The target is a phage protein.

Target sequence: MTETTQNTDNLLDLTKITEPFDLATALHYMKENGEFIRCKNASNDFYMYRDVQKRPVVINGRRQFKDVETVWAFNQWGGTTTTINVTDLFNQEFYIMKFDAEGNPNWADPSSEHRE

Starting nanobody, numbered sequentially along the chain: QVQLVETGGGLVQAGGSLRLSCATSGFTSRIFSMGWYRQAPGKERELVASIVNGRRINYADSVKGRFTISRDNAKNTISLEMNSLKPDDTAVYYCNIKLTRQGLRSNWGQGTQVTVSS

Every structure and binding outcome here is a prediction from a modeled interface, not a measurement.

## Trial 1: R101L

R101L, in the binder's CDR3, is predicted to improve affinity for the target. The arginine forms a salt bridge with target D51 and a hydrogen bond with target Q53, but it also lies near the like charge of target R55. Leucine gives up these polar bonds and rests against target D51 and W72. The pose shifts, adding hydrogen bonds from binder Y37 to target E102 and from binder R55 to the backbone of target L12. Relief of charge repulsion may contribute to the gain. This variant becomes the current lead.

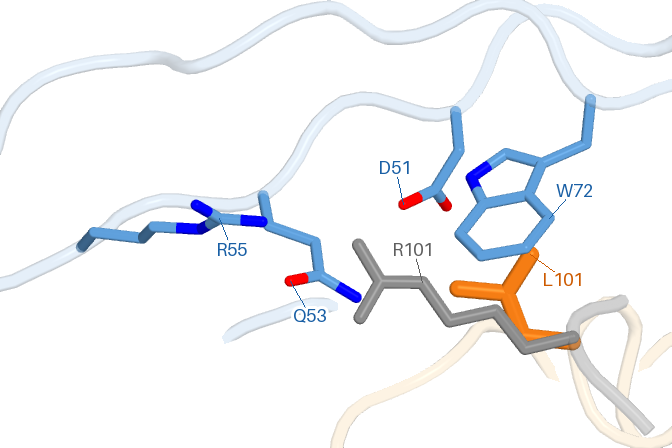
R101L, with the old side chain in gray, the new one in orange, and target D51, Q53, R55 and W72 in blue. The close-ups each come from a single predicted structure, whose polar contacts are dashed; the description keeps to bonds found in a majority of the models.

## Trial 2: R30W+R55Y

R30W+R55Y yields a binder expected to grip the target less firmly than the current lead. In CDR1, tryptophan loses the hydrogen bond from R30 to target Y49. In CDR2, tyrosine keeps contact with target L11 and gains a backbone hydrogen bond with target Q6, but forfeits the bonds to target E35 and L12. The pose shifts, and either mutation could be responsible. Neither is kept.

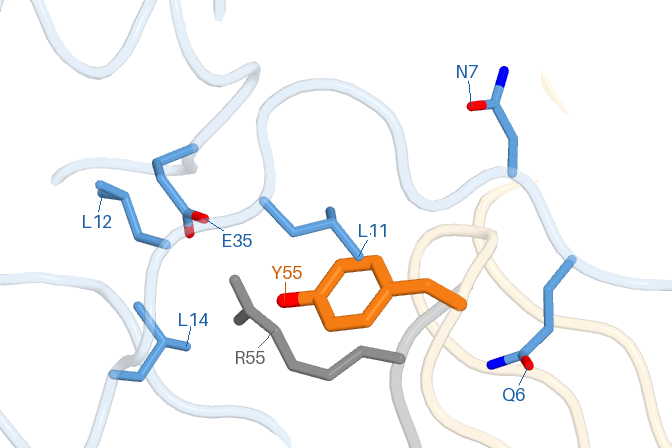
R55Y with target Q6, L11, L12, L14 and E35.

## Trial 3: S33A

S33A, in CDR1, moves predicted binding neither up nor down. Serine and alanine both only graze target E102 and G103, which suggests that the hydroxyl contributes little. The current lead keeps its serine.

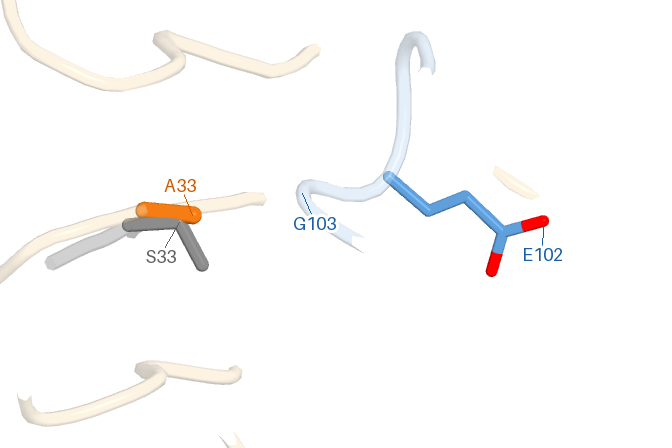
S33A beside target E102 and G103.

## Trial 4: T100L

In the T100L variant, modeled binding is about as strong as in the current lead. This CDR3 threonine touches target Y49, whereas the larger leucine also reaches the rings of target F36 and F74. However, the pose shifts, separating binder R30 from target Q6 and binder R55 from target L12 and L14. Gains and losses may cancel, and the mutation is not adopted.

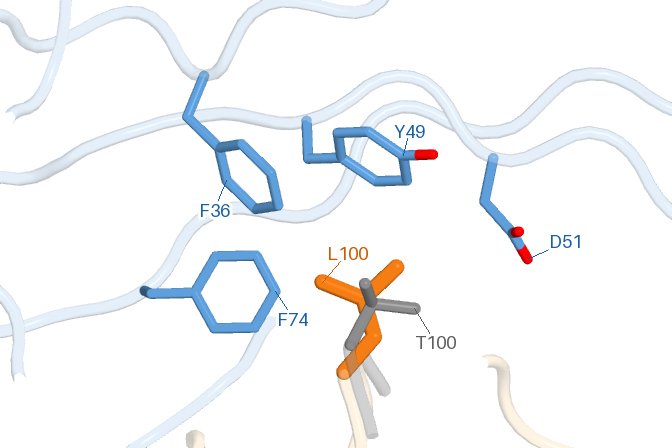
T100L among target F36, Y49, D51 and F74.

## Trial 5: N53L

N53L, in CDR2, is predicted to harm binding. The asparagine only brushes the target, while leucine settles against target F36 and F99. Yet the binder moves, so that its V52 leaves target A101 and its R55 leaves target L12 and L14. The new hydrophobic contact apparently costs more than it returns, and N53 stays.

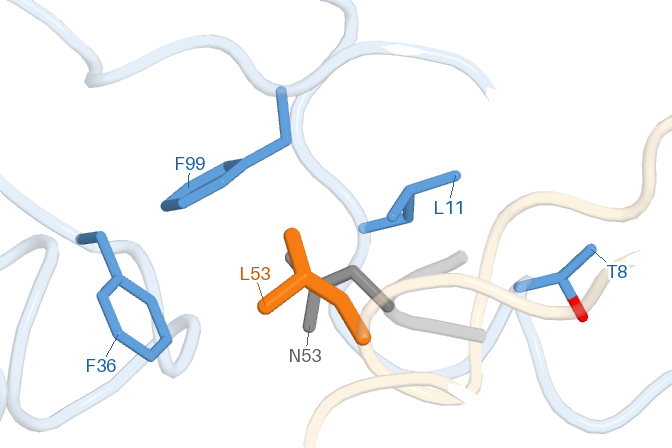
N53L with target T8, L11, F36 and F99.

## Trial 6: S50E

S50E, in CDR2, greatly weakens predicted affinity. The serine forms a hydrogen bond with the backbone of target A101, and the variant cannot be placed reliably on the target. A long, negative side chain is plausibly a poor match for a close approach to the target loop bearing the acidic D100 and E102. The mutation is discarded.

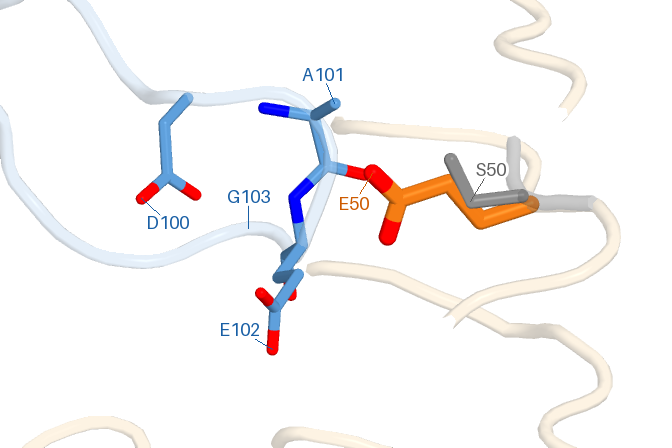
S50E laid onto the earlier design's pose, with target D100, A101, E102 and G103.

## Trial 7: T100L+Q102P

T100L+Q102P, both in CDR3, yields a binder predicted to hold the target more firmly than the current lead. Leucine extends the threonine's contact with target Y49 to target F36, D51 and F74, while binder L101 trades target D51 for F74. Neither glutamine nor proline at binder position 102 touches the target consistently.

Because T100L alone makes no clear difference, the proline appears to matter, at least in this pairing. Its ring restricts the backbone and may shape the loop so that the leucine fits without displacing the binder. Both mutations enter the current lead.

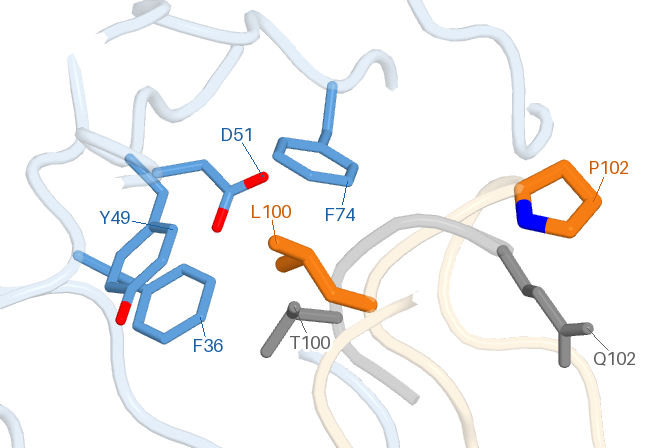
T100L+Q102P with target F36, Y49, D51 and F74.

## Trial 8: T28Q+I31H+V52Y

T28Q+I31H+V52Y sends predicted binding sharply downward. In the current lead, T28 and I31 of CDR1 have little or no contact with the target, whereas V52 of CDR2 sits against target A101 and G103. The variant has no dependable pose. Crowding by the bulky tyrosine is a reasonable suspicion, although the mutations are not tested separately. All are dropped.

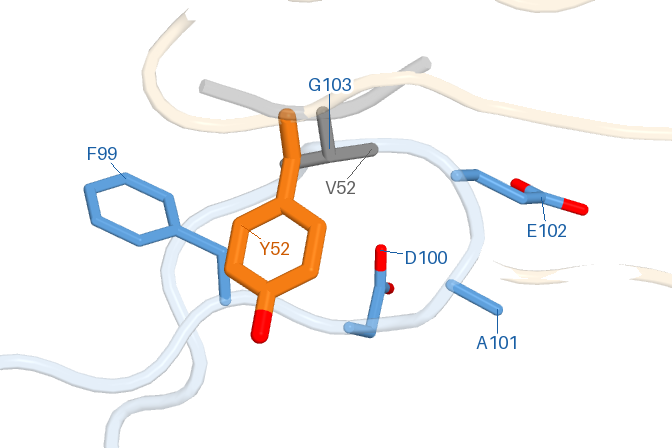
V52Y beside the target loop from F99 to G103.

## Trial 9: V52T

In the V52T variant, computed binding is weaker than in the current lead. Threonine is close to valine in size but replaces a methyl group with a hydroxyl, and the snug contact with target A101 and G103 fades to a light touch. This suggests that the site prefers a nonpolar surface, and the valine is retained.

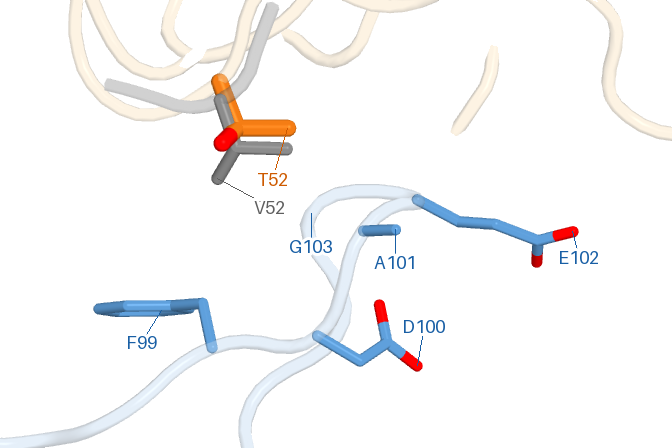
V52T with target F99, D100, A101, E102 and G103.

## Trial 10: L104E

L104E, in CDR3, is expected to be detrimental to binding. Leucine lies against target F99, while glutamate finds no lasting partner. Binder P102 gains contact with target T80, but this seems not to repay the lost hydrophobic contact. The current lead is unchanged.

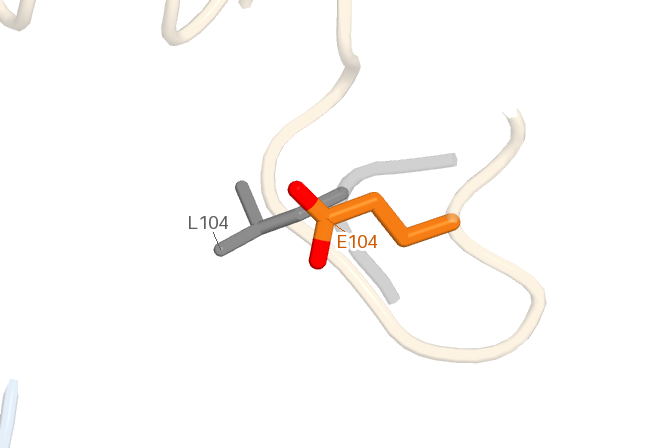
L104E, with the old binder laid onto the new pose and no target residue near enough to draw.

## Trial 11: F32D+K98T

F32D+K98T severely reduces predicted affinity. In the current lead, F32 of CDR1 nestles against target F36, F99 and G103, and K98 of CDR3 lies along target G103 and N104. No trustworthy pose emerges for the variant. Placing a charged aspartate against aromatic rings is probably costly, though losing the lysine may also matter. The pair is rejected.

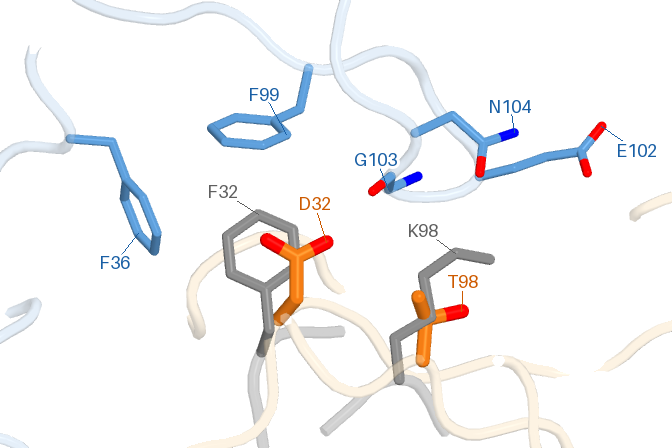
F32D+K98T laid onto the earlier design's pose, with target F36, F99, E102, G103 and N104.

## Trial 12: S50I

S50I gives a binder with a looser predicted grip than the current lead. Isoleucine touches target E102 but cannot supply the serine's hydrogen bond to the backbone of target A101. Binder N58 now bonds to that backbone, while framework residue L47 loses contact with target A101. Together with S50E, this points to a need for a small polar side chain, and S50 stays.

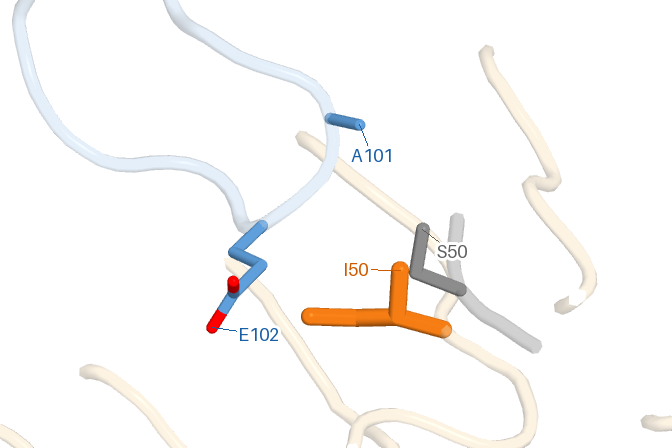
S50I beside target A101 and E102.

## Trial 13: S33K+R55K+S106D

S33K+R55K+S106D moves predicted binding upward. Where S33 only skims the target, K33 lies along target E102 and G103 and forms a hydrogen bond with the E102 backbone. Its positive charge may also suit this acidic loop. Binder K55 keeps contact with target L11 but loses the arginine's links to target L12, L14 and E35. Position 106 in CDR3 makes no stable contact before or after.

The contacts make K33 the likeliest contributor, but no variant isolates it. All three mutations pass into the current lead.

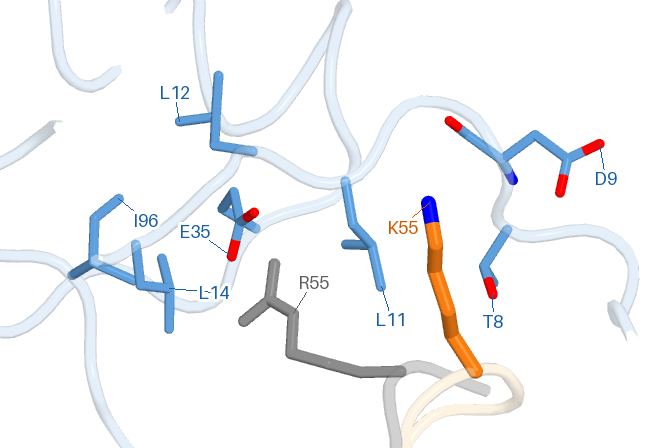
R55K with target residues including L11, L12, L14 and E35.

## Trial 14: K55R+R56S

In the K55R+R56S variant, predicted binding roughly matches that of the current lead. Arginine at binder position 55 recovers its salt bridge with target E35 and its contacts with target L12 and L14. Next to it in CDR2, serine loses the hydrogen bonding of R56 to the backbone of target F99 and D100. The effects may offset each other, or both may be small. Neither mutation is carried forward.

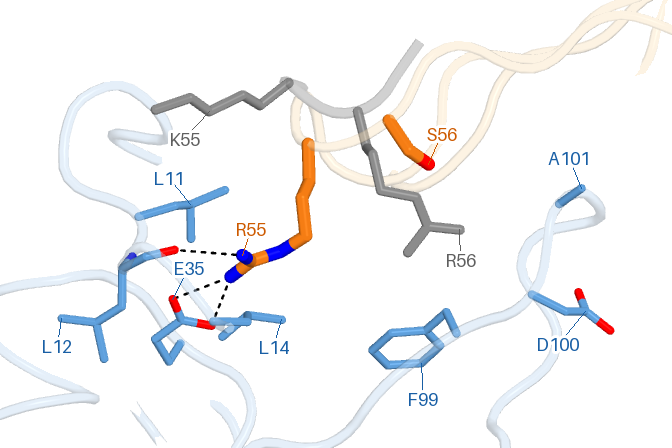
K55R+R56S with target L11, L12, L14, E35, F99 and D100.

## Trial 15: F32S+G103L

F32S+G103L is predicted to be very harmful to binding. Serine cannot reach target F36 and F99 as the phenylalanine does, and leucine at binder position 103 in CDR3, like the glycine before it, hardly meets the target. The pose shifts, and binder L104 also leaves target F99. Loss of the aromatic ring is a likely cause, although replacing a flexible glycine could strain CDR3. The current lead stands.

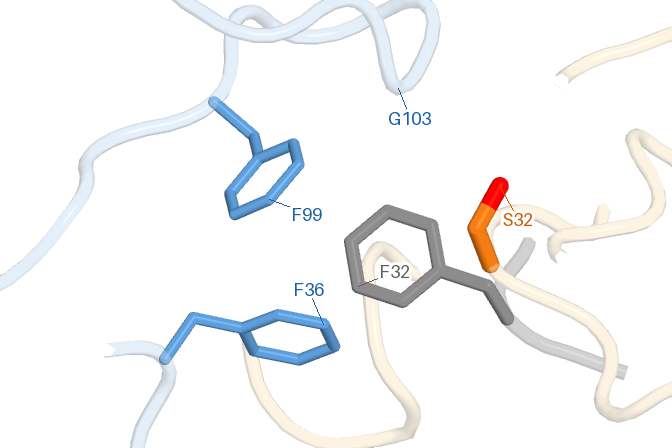
F32S with target F36, F99 and G103.

## Trial 16: N58Y+L100T

N58Y+L100T lowers computed affinity. In CDR2, tyrosine touches target A101 just as the asparagine does. In CDR3, the return to threonine keeps target Y49 but gives up target F36, D51 and F74, and the pose shifts. The reduced hydrophobic contact offers an explanation, though a cost from the tyrosine cannot be excluded. The binder keeps N58 and L100.

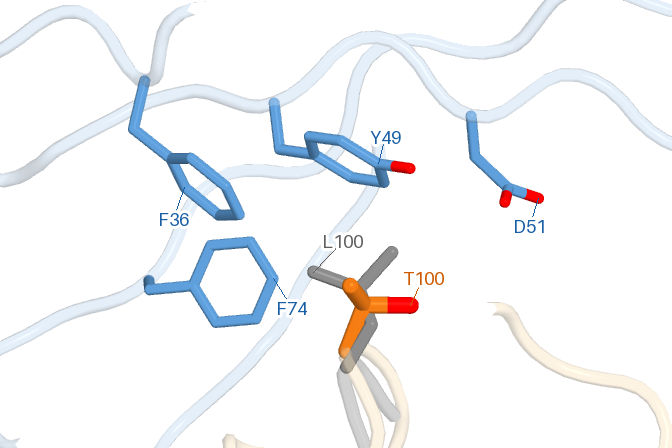
L100T among target F36, Y49, D51 and F74.

## Trial 17: F32N+K55N

F32N+K55N produces a binder expected to hold the target less tightly than the current lead. N32 forms a hydrogen bond with the backbone of target G103 but loses the phenylalanine's contacts with target F36 and F99. N55 touches target L11, as the lysine does. A polar bond seems a poor substitute for aromatic packing, although the two mutations cannot be judged apart. Neither is adopted.

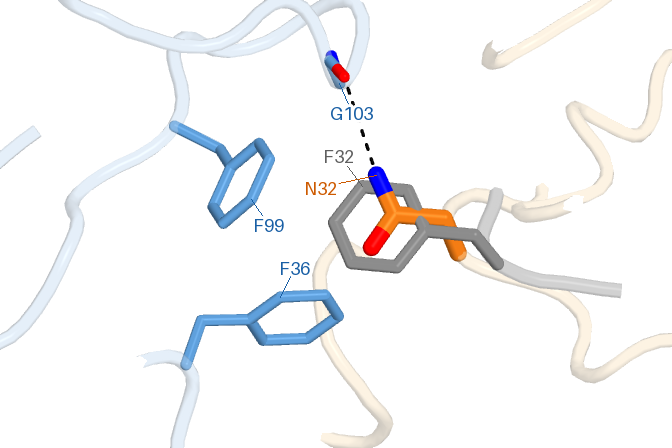
F32N with target F36, F99 and G103.

## Trial 18: K33P

K33P drives predicted binding steeply downward. Proline removes the side chain that bonds to the backbone of target E102, and the variant finds no convincing pose. Since serine and alanine are both tolerated here in an earlier design, the lost lysine contacts are probably not the whole explanation, and proline may distort the CDR1 backbone. K33 is retained.

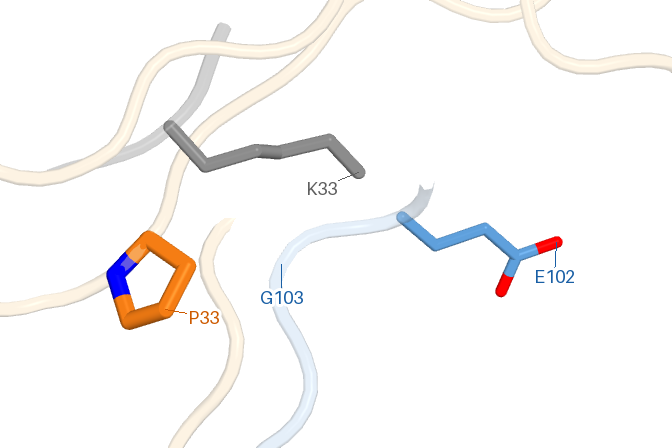
K33P beside target E102 and G103.

## The final design and what the target wants

The best design is the lead from trial 13, which carries S33K+R55K+T100L+R101L+Q102P+S106D. Its interface is modeled with confidence, and it is predicted to bind far better than the starting nanobody.

Final sequence: QVQLVETGGGLVQAGGSLRLSCATSGFTSRIFKMGWYRQAPGKERELVASIVNGKRINYADSVKGRFTISRDNAKNTISLEMNSLKPDDTAVYYCNIKLLLPGLRDNWGQGTQVTVSS

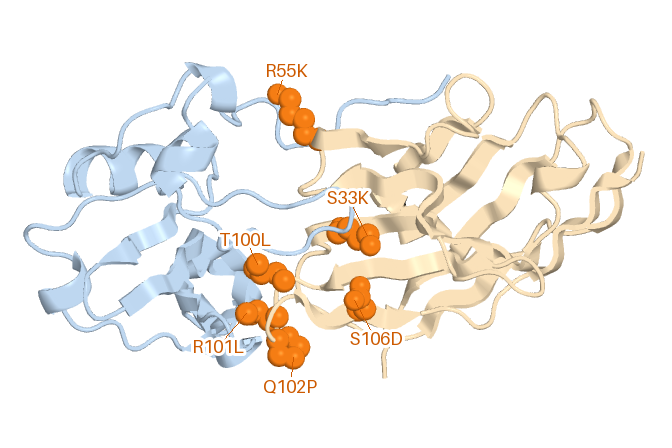
The final complex, with the target in pale blue, the binder in pale orange, and side chains that differ from the start as orange spheres.

The predictions favor hydrophobic side chains over the target's aromatic residues. Binder F32 covers target F36 and F99, binder L104 adds contact with F99, and binder L100 and L101 together cover target Y49, W72 and F74. The leucine at 100 brings a gain only when accompanied by proline at 102.

Along the target loop from F99 to N104, the predictions favor a close fit and hydrogen bonds to the backbone. The binder does best with a small polar serine at 50 and a compact nonpolar valine at 52, surrounded by the hydrogen bond donors K33, Y37, R56 and K98. Either lysine or arginine appears acceptable at binder position 55.

The changes to avoid in the binder are larger side chains at 50, a polar one at 52, leucine at 53, glutamate at 104 and proline at 33. Every variant that replaces F32 also fares worse, though each carries a second mutation. Added contact is not sufficient in itself, since the models tend to reward it only when the rest of the interface stays well seated.